A binder for this site on a streptococcal DUF972 family protein faces a mixed chemical problem. The surface sets leucines and aromatic rings among threonines, arginines and glutamates. Covering the nonpolar groups is generally favorable, but any polar or charged group that loses its water needs a new partner.

The target sequence is: MEKKDILVTLDNFSNHLIRTLNELESMKVAVRESIEENTLLRLENEKLRERLSQVETGEPEKPFKQREGLHRIYLDGFHVCTYFYGQQREGECAFCDELLFRG

The starting design, an 89-residue minibinder, is: SPPPSREELKRFLVDFAREASKMKSLEELKALHEEWQRRMVRELPGIFQFSDERLLRLLFAMGRAGENAFAGNFDPEEIEREVDEVMDA

Here is the predicted structure of the unmutated complex.
Amino acid sequence: MEKKDILVTLDNFSNHLIRTLNELESMKVAVRESIEENTLLRLENEKLRERLSQVETGEPEKPFKQREGLHRIYLDGFHVCTYFYGQQREGECAFCDELLFRG
Amino acid sequence: SPPPSREELKRFLVDFAREASKMKSLEELKALHEEWQRRMVRELPGIFQFSDERLLRLLFAMGRAGENAFAGNFDPEEIEREVDEVMDA
Repeated sequence: MEKKDILVTLDNFSNHLIRTLNELESMKVAVRESIEENTLLRLENEKLRERLSQVETGEPEKPFKQREGLHRIYLDGFHVCTYFYGQQREGECAFCDELLFRG
Repeated sequence: SPPPSREELKRFLVDFAREASKMKSLEELKALHEEWQRRMVRELPGIFQFSDERLLRLLFAMGRAGENAFAGNFDPEEIEREVDEVMDA
């Protein structure tokens, strides 16, 4: 096998690696966007459940407590902290707690 | 505490991302997120005047800023644009 053929093979492999890295980057962006959308949808679902409960019970409007939506997301088993946001928790998270219970 | 201004948020997130671009491992990046989240609570307590949605969007912007900068994509103008979107949402 000529040395020129070896160099062509290495160039082709290098180009494949570059394409693979670009595909990975695109996948990371798509996964992050999906996590963010899922988290916002969970927040909207909690708001809608609150409105539905108020309509069904006929109770007087209650004062809105800040962070109720974030607390529900956390109680449903998901992170709200900056590093893991939207990902499923494996237990308690001290950094989520700092956001949720700071007040 | 009054809500932070756009300029305060932009400076904070850009400074965070600059430090994230210097990290050498995911362990270091995680620790940096933890340190800077604590710093945000201490130095910008007015973020707790935001709606749940705005606060969550700010946390997303911080997460993206850190991840992008760690991956070699430190882009202050994009970070500032994302802060504008948070405050306009």

All structures here are models, so every effect on binding is computed rather than measured. Each mutant is made from the current lead, initially the starting design, and compared with it. Mutations are always in the binder.

## Mutant 1

What do His33Leu and Gln37Ser do in helix 2? His33 hydrogen-bonds to target Thr82 and touches Tyr83, while Gln37 bonds to the target backbone at Thr82 and Phe95.

Prediction: The mutant ranks far lower, and no reliable bound arrangement emerges. Leucine cannot make histidine's hydrogen bond, which may matter, but the two mutations are not separated here.

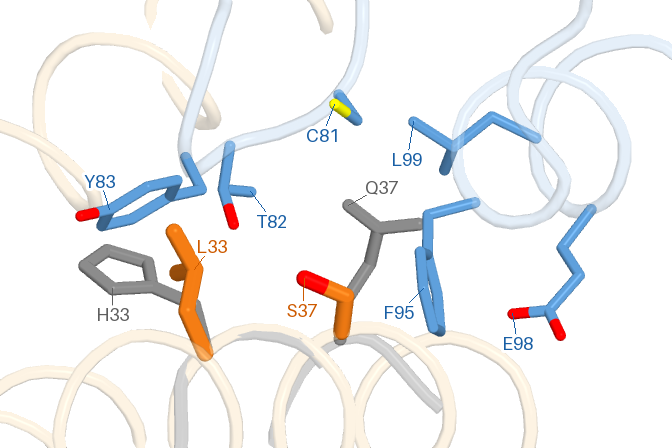
His33Leu and Gln37Ser are overlaid on the earlier pose near target Thr82, Tyr83 and Phe95, with old side chains gray, new ones orange and target residues blue. Throughout, dashed lines are the polar contacts of just the one model drawn; the description keeps to bonds found in a majority of the models.

## Mutant 2

How does Leu59Glu fare, replacing a helix 4 leucine that rests against target Thr82 and Leu99?

Prediction: It comes out behind. Glu59 keeps both neighbors and bonds to the target's Thr82 backbone, but binder His33 loses its hydrogen bond and Arg38 its salt bridge. Partly burying a carboxylate beside a leucine probably costs more than the new bond returns.

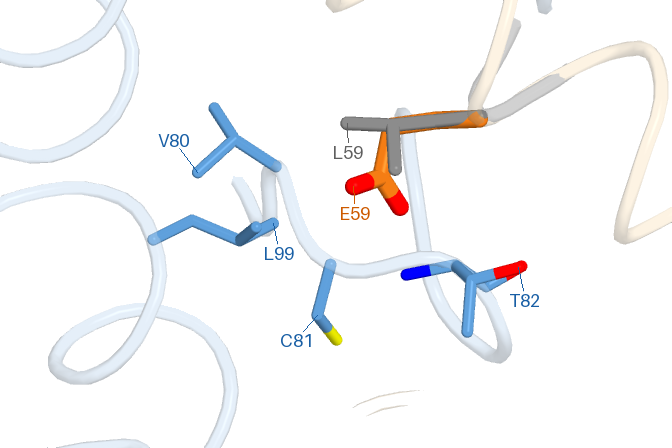
Leu59Glu is shown with target Val80, Thr82 and Leu99.

## Mutant 3

What follows from Arg38Met with Asp52Gln? Arg38, in helix 2, pairs with target Glu98. Asp52, in helix 4, pairs with target Arg67 and bonds to the backbone there and at Gly69.

Prediction: This pair ranks far lower, with no dependable placement on the target. Removing the charges behind both salt bridges is a plausible cause, though each mutation's share is unknown.

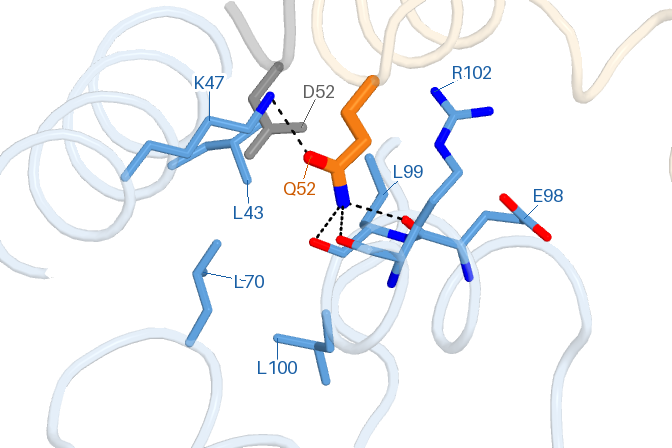
Asp52Gln appears with target Leu43, Lys47 and Leu70.

## Mutant 4

What happens when Leu59Tyr puts a ring where helix 4 meets target Thr82 and Leu99?

Prediction: The mutant ranks higher and becomes the current lead. Tyr59 retains both contacts and adds a hydrogen bond to the target's Leu99 backbone. Tyrosine seems to suit this partly polar spot by offering a broad packing surface and a hydroxyl without a charge.

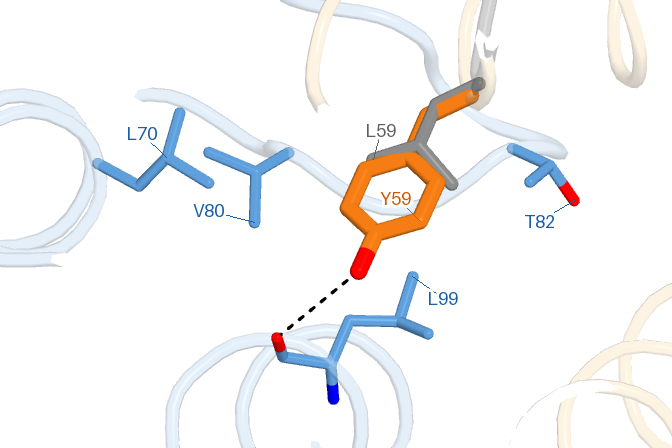
Leu59Tyr is drawn among target Leu70, Val80, Thr82 and Leu99.

## Mutant 5

How do Leu26Asp and Pro76Glu affect the design? Leu26, in helix 2, only grazes target Tyr83, and Pro76, in helix 5, has no lasting target contact.

Prediction: Together they come out ahead, and both are kept. Neither new residue gains a contact, and binder Tyr59 loses its backbone bond while Gln37 regains one to target Phe95. The contacts offer no clear explanation, although replacing a helical proline might steady the fold.

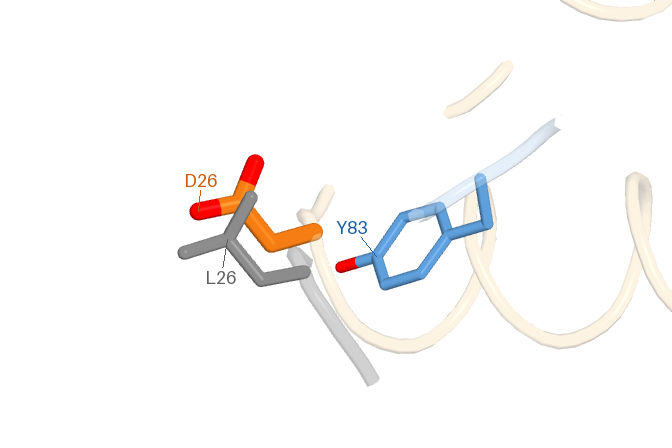
Leu26Asp is shown beside target Tyr83.

## Mutant 6

What about Glu34Ala with Arg64Glu? Glu34, in helix 2, lies against target Phe95. Arg64, in helix 4, touches target Arg32 and forms a salt bridge with Glu36.

Prediction: The mutant falls far behind, and its position on the target is uncertain. The charge reversal would place an acid near target Glu36, a likely penalty, though trimming binder Glu34 may contribute.

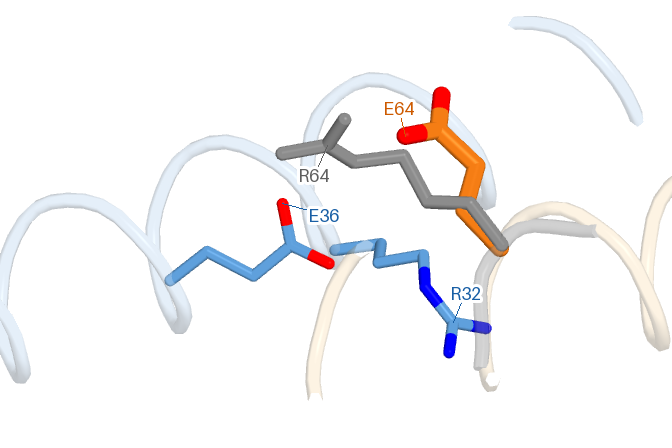
Arg64Glu is overlaid on the earlier pose beside target Arg32 and Glu36.

## Mutant 7

Where do Glu34Val and Tyr59Lys leave the design? Glu34 contacts target Phe95, and Tyr59 covers target Thr82 and Leu99.

Prediction: It ranks far lower, without a trustworthy model of the complex. Lysine may pay the same price for burying a charge as glutamate at position 59, and valine is a poor helix former, so either could be responsible.

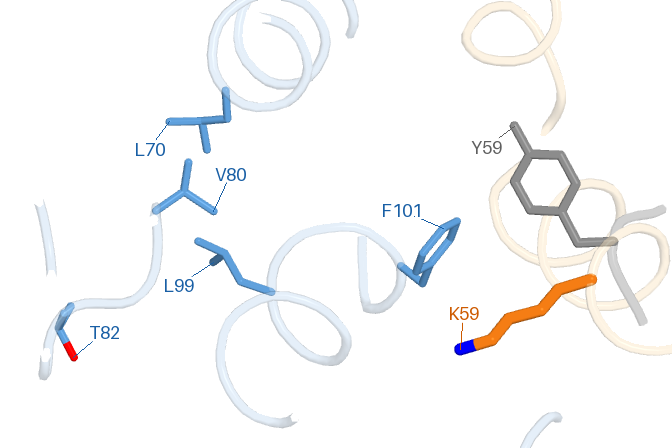
Tyr59Lys appears with target Val80, Thr82 and Leu99.

## Mutant 8

What comes of combining Ala17Gly, Gln37Ser and Ser51Glu? Ala17, in helix 1, has no regular target partner. Gln37 hydrogen-bonds to target Thr82 and Phe95 and touches Leu99, while the loop residue Ser51 brushes target Arg67.

Prediction: The trio ranks higher, and all three enter the current lead. Ser37 touches only target Leu99, Gly17 and Glu51 make no persistent contact, and binder Asp52 loses its salt bridge. These changes do not explain the gain. Serine is tolerated at position 37 here, which casts suspicion on His33Leu in the first mutant.

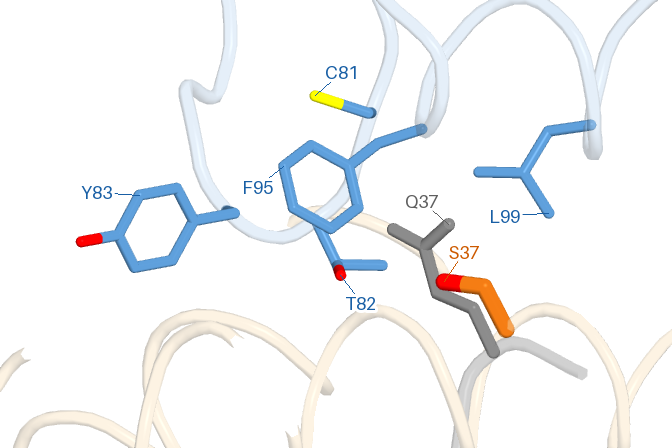
Gln37Ser is shown with target Thr82, Phe95 and Leu99.

## Mutant 9

How does the binder respond to Val41Tyr, Leu55Val and Arg57Asn? Val41, in helix 2, meets target Arg102. In helix 4, Leu55 contacts target Arg67 and Leu70, and Arg57 leans on target Leu40.

Prediction: It comes out far behind, with no convincing docked structure. Crowding by tyrosine or lost reach at the two shortened side chains could each account for this.

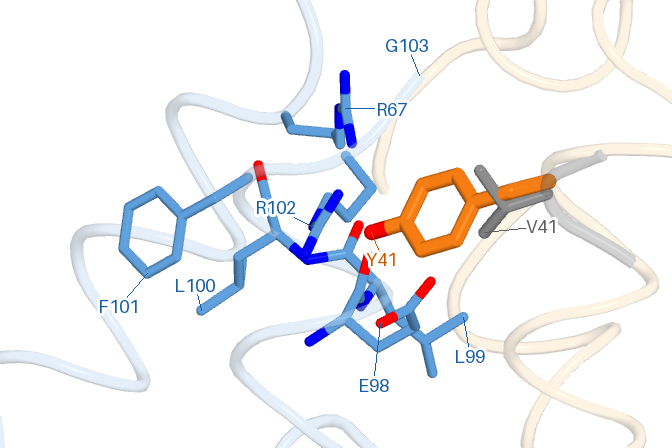
Val41Tyr is overlaid on the earlier pose near target Glu98, Leu99 and Arg102.

## Mutant 10

What is the effect of Leu55Gln with Arg64Met? Leu55 sits against target Arg67 and Leu70, while Arg64 pairs with target Glu36.

Prediction: The result ranks far lower, and the binding mode is unresolved. One mutation makes a packing residue polar and the other removes a paired charge, so both are reasonable suspects.

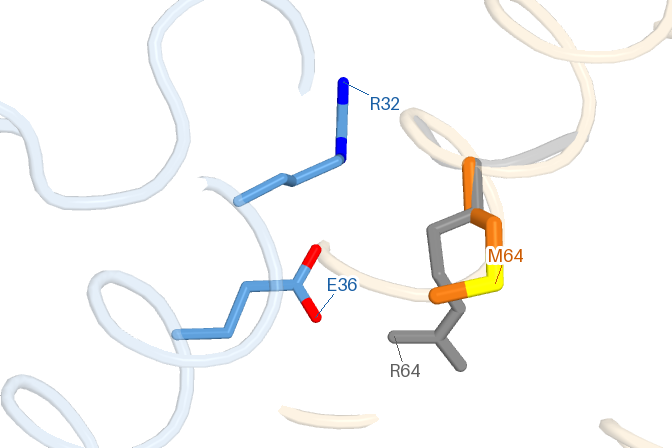
Arg64Met is superimposed on the earlier pose with target Arg32 and Glu36.

## Mutant 11

What does Glu53Gln do in helix 4, where Glu53 lies near the similarly charged target Glu44?

Prediction: It ranks lower. Gln53 now touches target Leu43, and binder Tyr59 regains its bond to the target's Leu99 backbone. The contacts leave the decline unexplained, and removing an apparent repulsion is evidently no guarantee of progress.

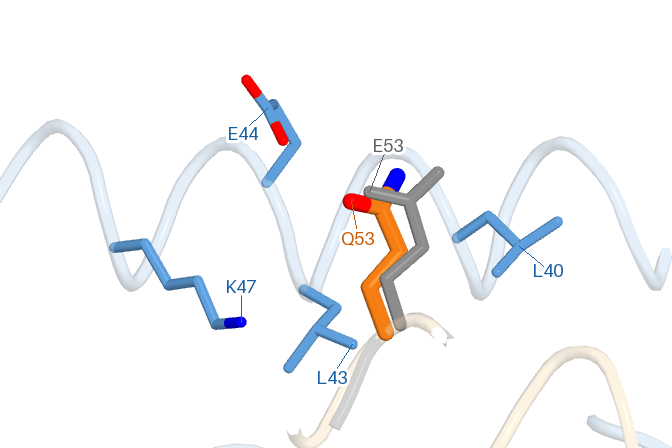
Glu53Gln is drawn with target Leu43, Glu44 and Lys47.

## Mutant 12

How do Tyr59Thr and Met62Tyr fare together? Both original helix 4 residues touch target Thr82, and Tyr59 also reaches target Leu99.

Prediction: They come out far behind. Thr59 contacts target Cys81 and Thr82 but no longer Leu99, Tyr62 stays on target Thr82, and binder His33 loses its hydrogen bond. Moving the ring along the helix may upset the fit around that threonine.

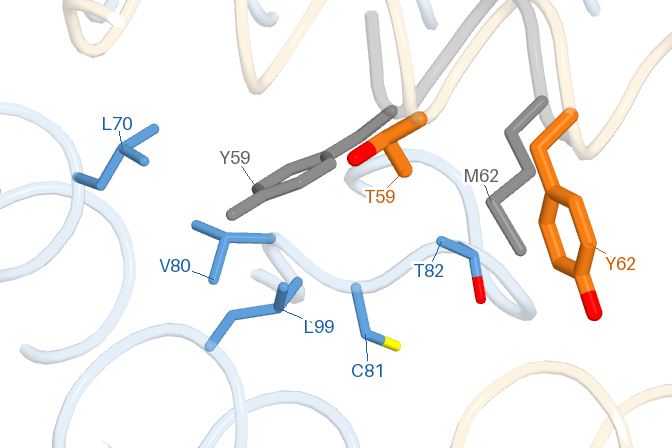
Tyr59Thr and Met62Tyr appear with target Cys81, Thr82 and Leu99.

## Mutant 13

What happens with Arg38Gly, at a helix 2 position that in the current lead rests on target Glu98 without a salt bridge?

Prediction: The mutant ranks lower. Gly38 hardly reaches target Glu98. Lost packing and glycine's tendency to loosen helices are both plausible reasons.

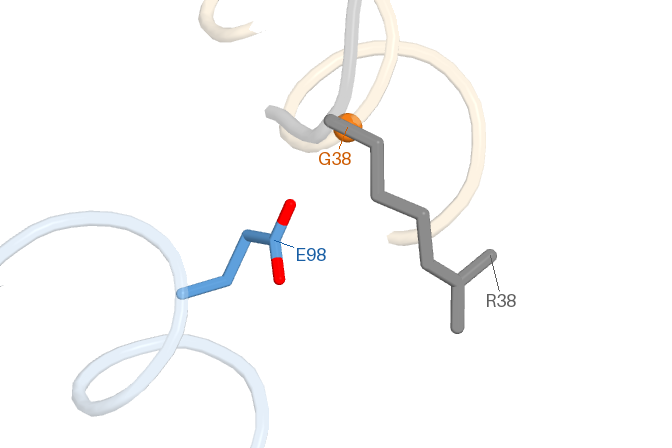
Arg38Gly is shown beside target Glu98.

## Mutant 14

How does Val41Leu change matters where helix 2 meets target Arg102?

Prediction: It ranks far lower, even though Leu41 touches target Glu98 and Leu99 as well as Arg102, and salt bridges form elsewhere. Binder Ser37 loses its contact with target Leu99. Extra bulk may disturb the local fit, but the contacts alone do not explain so large a drop.

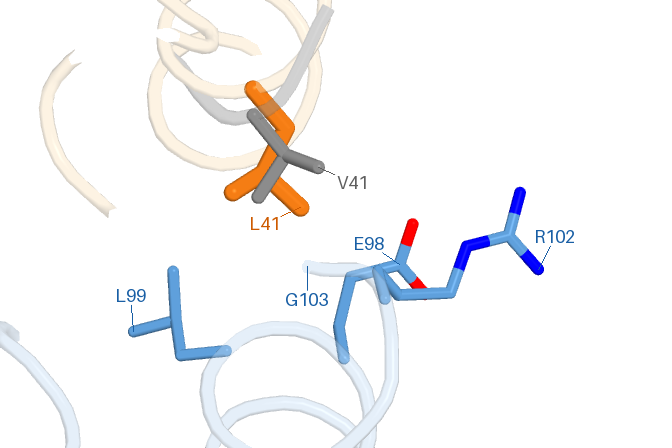
Val41Leu is drawn among target Glu98, Leu99 and Arg102.

## Mutant 15

What follows from Arg57Pro, where helix 4 lies against target Leu40?

Prediction: The mutant comes out far behind. Pro57 still touches target Leu40, but binder Ser37 and Arg38 lose their contacts. Proline lacks the backbone hydrogen that a helix uses, so it may distort helix 4 and affect distant parts of the interface.

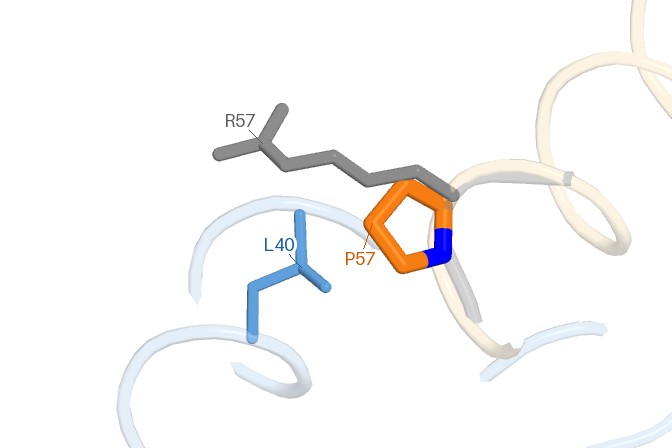
Arg57Pro appears beside target Leu40.

## Mutant 16

What do Glu34Pro and Arg64Tyr bring? Glu34 touches target Phe95, and Arg64 forms the salt bridge to target Glu36.

Prediction: The design ranks far lower and cannot be placed on the target with confidence. Proline may disrupt helix 2, and tyrosine cannot supply arginine's positive charge.

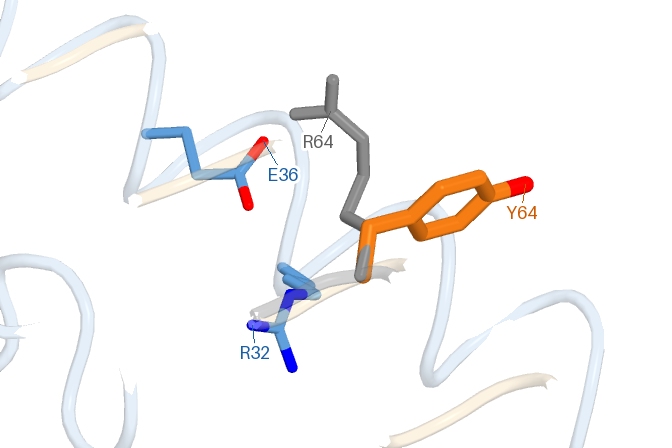
Arg64Tyr is overlaid on the earlier pose near target Arg32 and Glu36.

## Mutant 17

How does the set Asp26Glu, His33Asp and Tyr59Met compare? Asp26 skims target Tyr83, His33 bonds to target Thr82, and Tyr59 lies on target Thr82 and Leu99.

Prediction: It lands far behind. Glu26 hydrogen-bonds to target Tyr83, Asp33 bonds to target Thr82 and the Tyr83 backbone, and Met59 keeps tyrosine's neighbors. The added bonds may not repay the loss of two rings and the cost of stripping water from an acid.

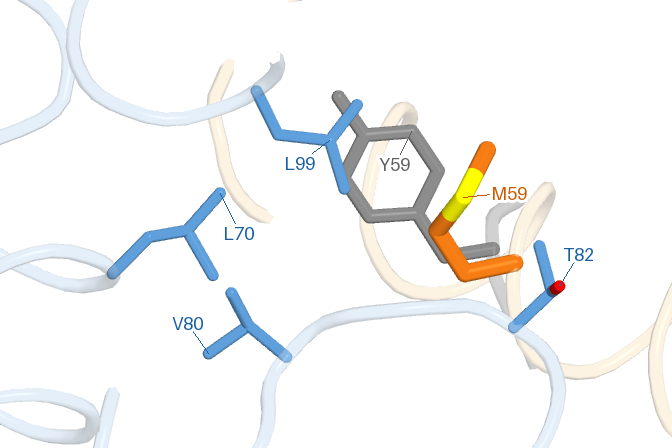
Tyr59Met is shown with target Leu70, Val80, Thr82 and Leu99.

## Mutant 18

What results from Glu53Leu with Arg64Ala? Glu53 sits near target Glu44, while Arg64 contacts target Arg32 and Glu36.

Prediction: The mutant ranks far lower. The binder shifts, neither new residue holds a target contact, and binder Val41, Phe48 and Leu56 each lose packing. Losing the Arg64 salt bridge may let the binder slide, though replacing Glu53 was already unfavorable with glutamine.

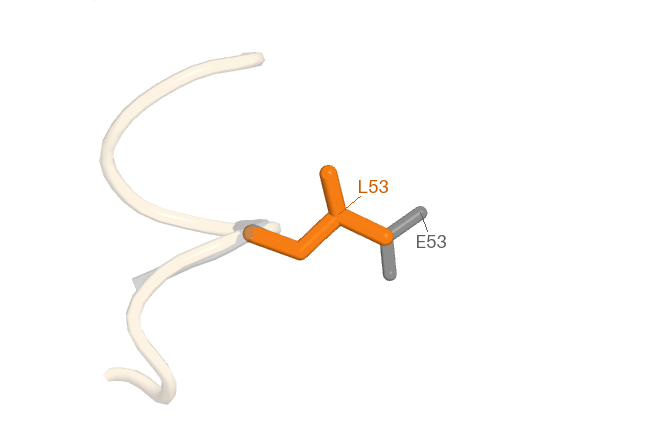
Glu53Leu is shown with the old binder laid onto the new pose and no target residue near enough to draw.

## The resulting design

The best design overall is mutant 8, which carries Ala17Gly, Leu26Asp, Gln37Ser, Ser51Glu, Leu59Tyr and Pro76Glu. It comes out far ahead of the start in the prediction, with a confidently modeled interface.

Its sequence is: SPPPSREELKRFLVDFGREASKMKSDEELKALHEEWSRRMVRELPGIFQFEDERLLRLYFAMGRAGENAFAGNFDEEEIEREVDEVMDA

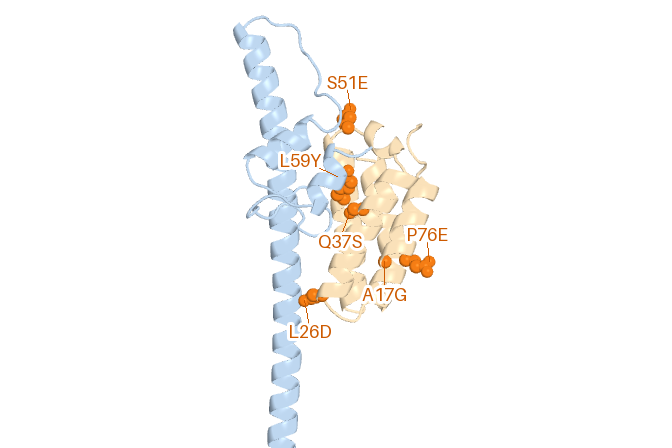
The final complex shows the target in pale blue and the binder in pale orange, with side chains that differ from the start as orange spheres.

## What does this target want from a binder?

The predictions favor an interface carried mainly by binder helices 2 and 4. On helix 4, nonpolar Leu55, Leu56 and Phe60 together cover target Leu40, Leu43, Leu70 and Tyr85, although positions 56 and 60 are untested. Position 59 does best with tyrosine, large and uncharged, against target Thr82 and Leu99. It is the only gain traceable to a single mutation.

Around this core, the favored design keeps specific polar partners: His33 for target Thr82, Asp52 for the target backbone at Arg67 and Gly69, and a positive Arg64 for target Glu36. Every mutant replacing one of these ranks far lower, though always with other mutations present. Single mutations support keeping a compact valine at binder position 41, a long arginine at 38 and glutamate at 53.

The predictions disfavor charge at binder position 59, extra bulk at 41, and proline within the contacting helices. They also caution against judging by added contacts alone, since several mutants gain hydrogen bonds or salt bridges and still rank lower.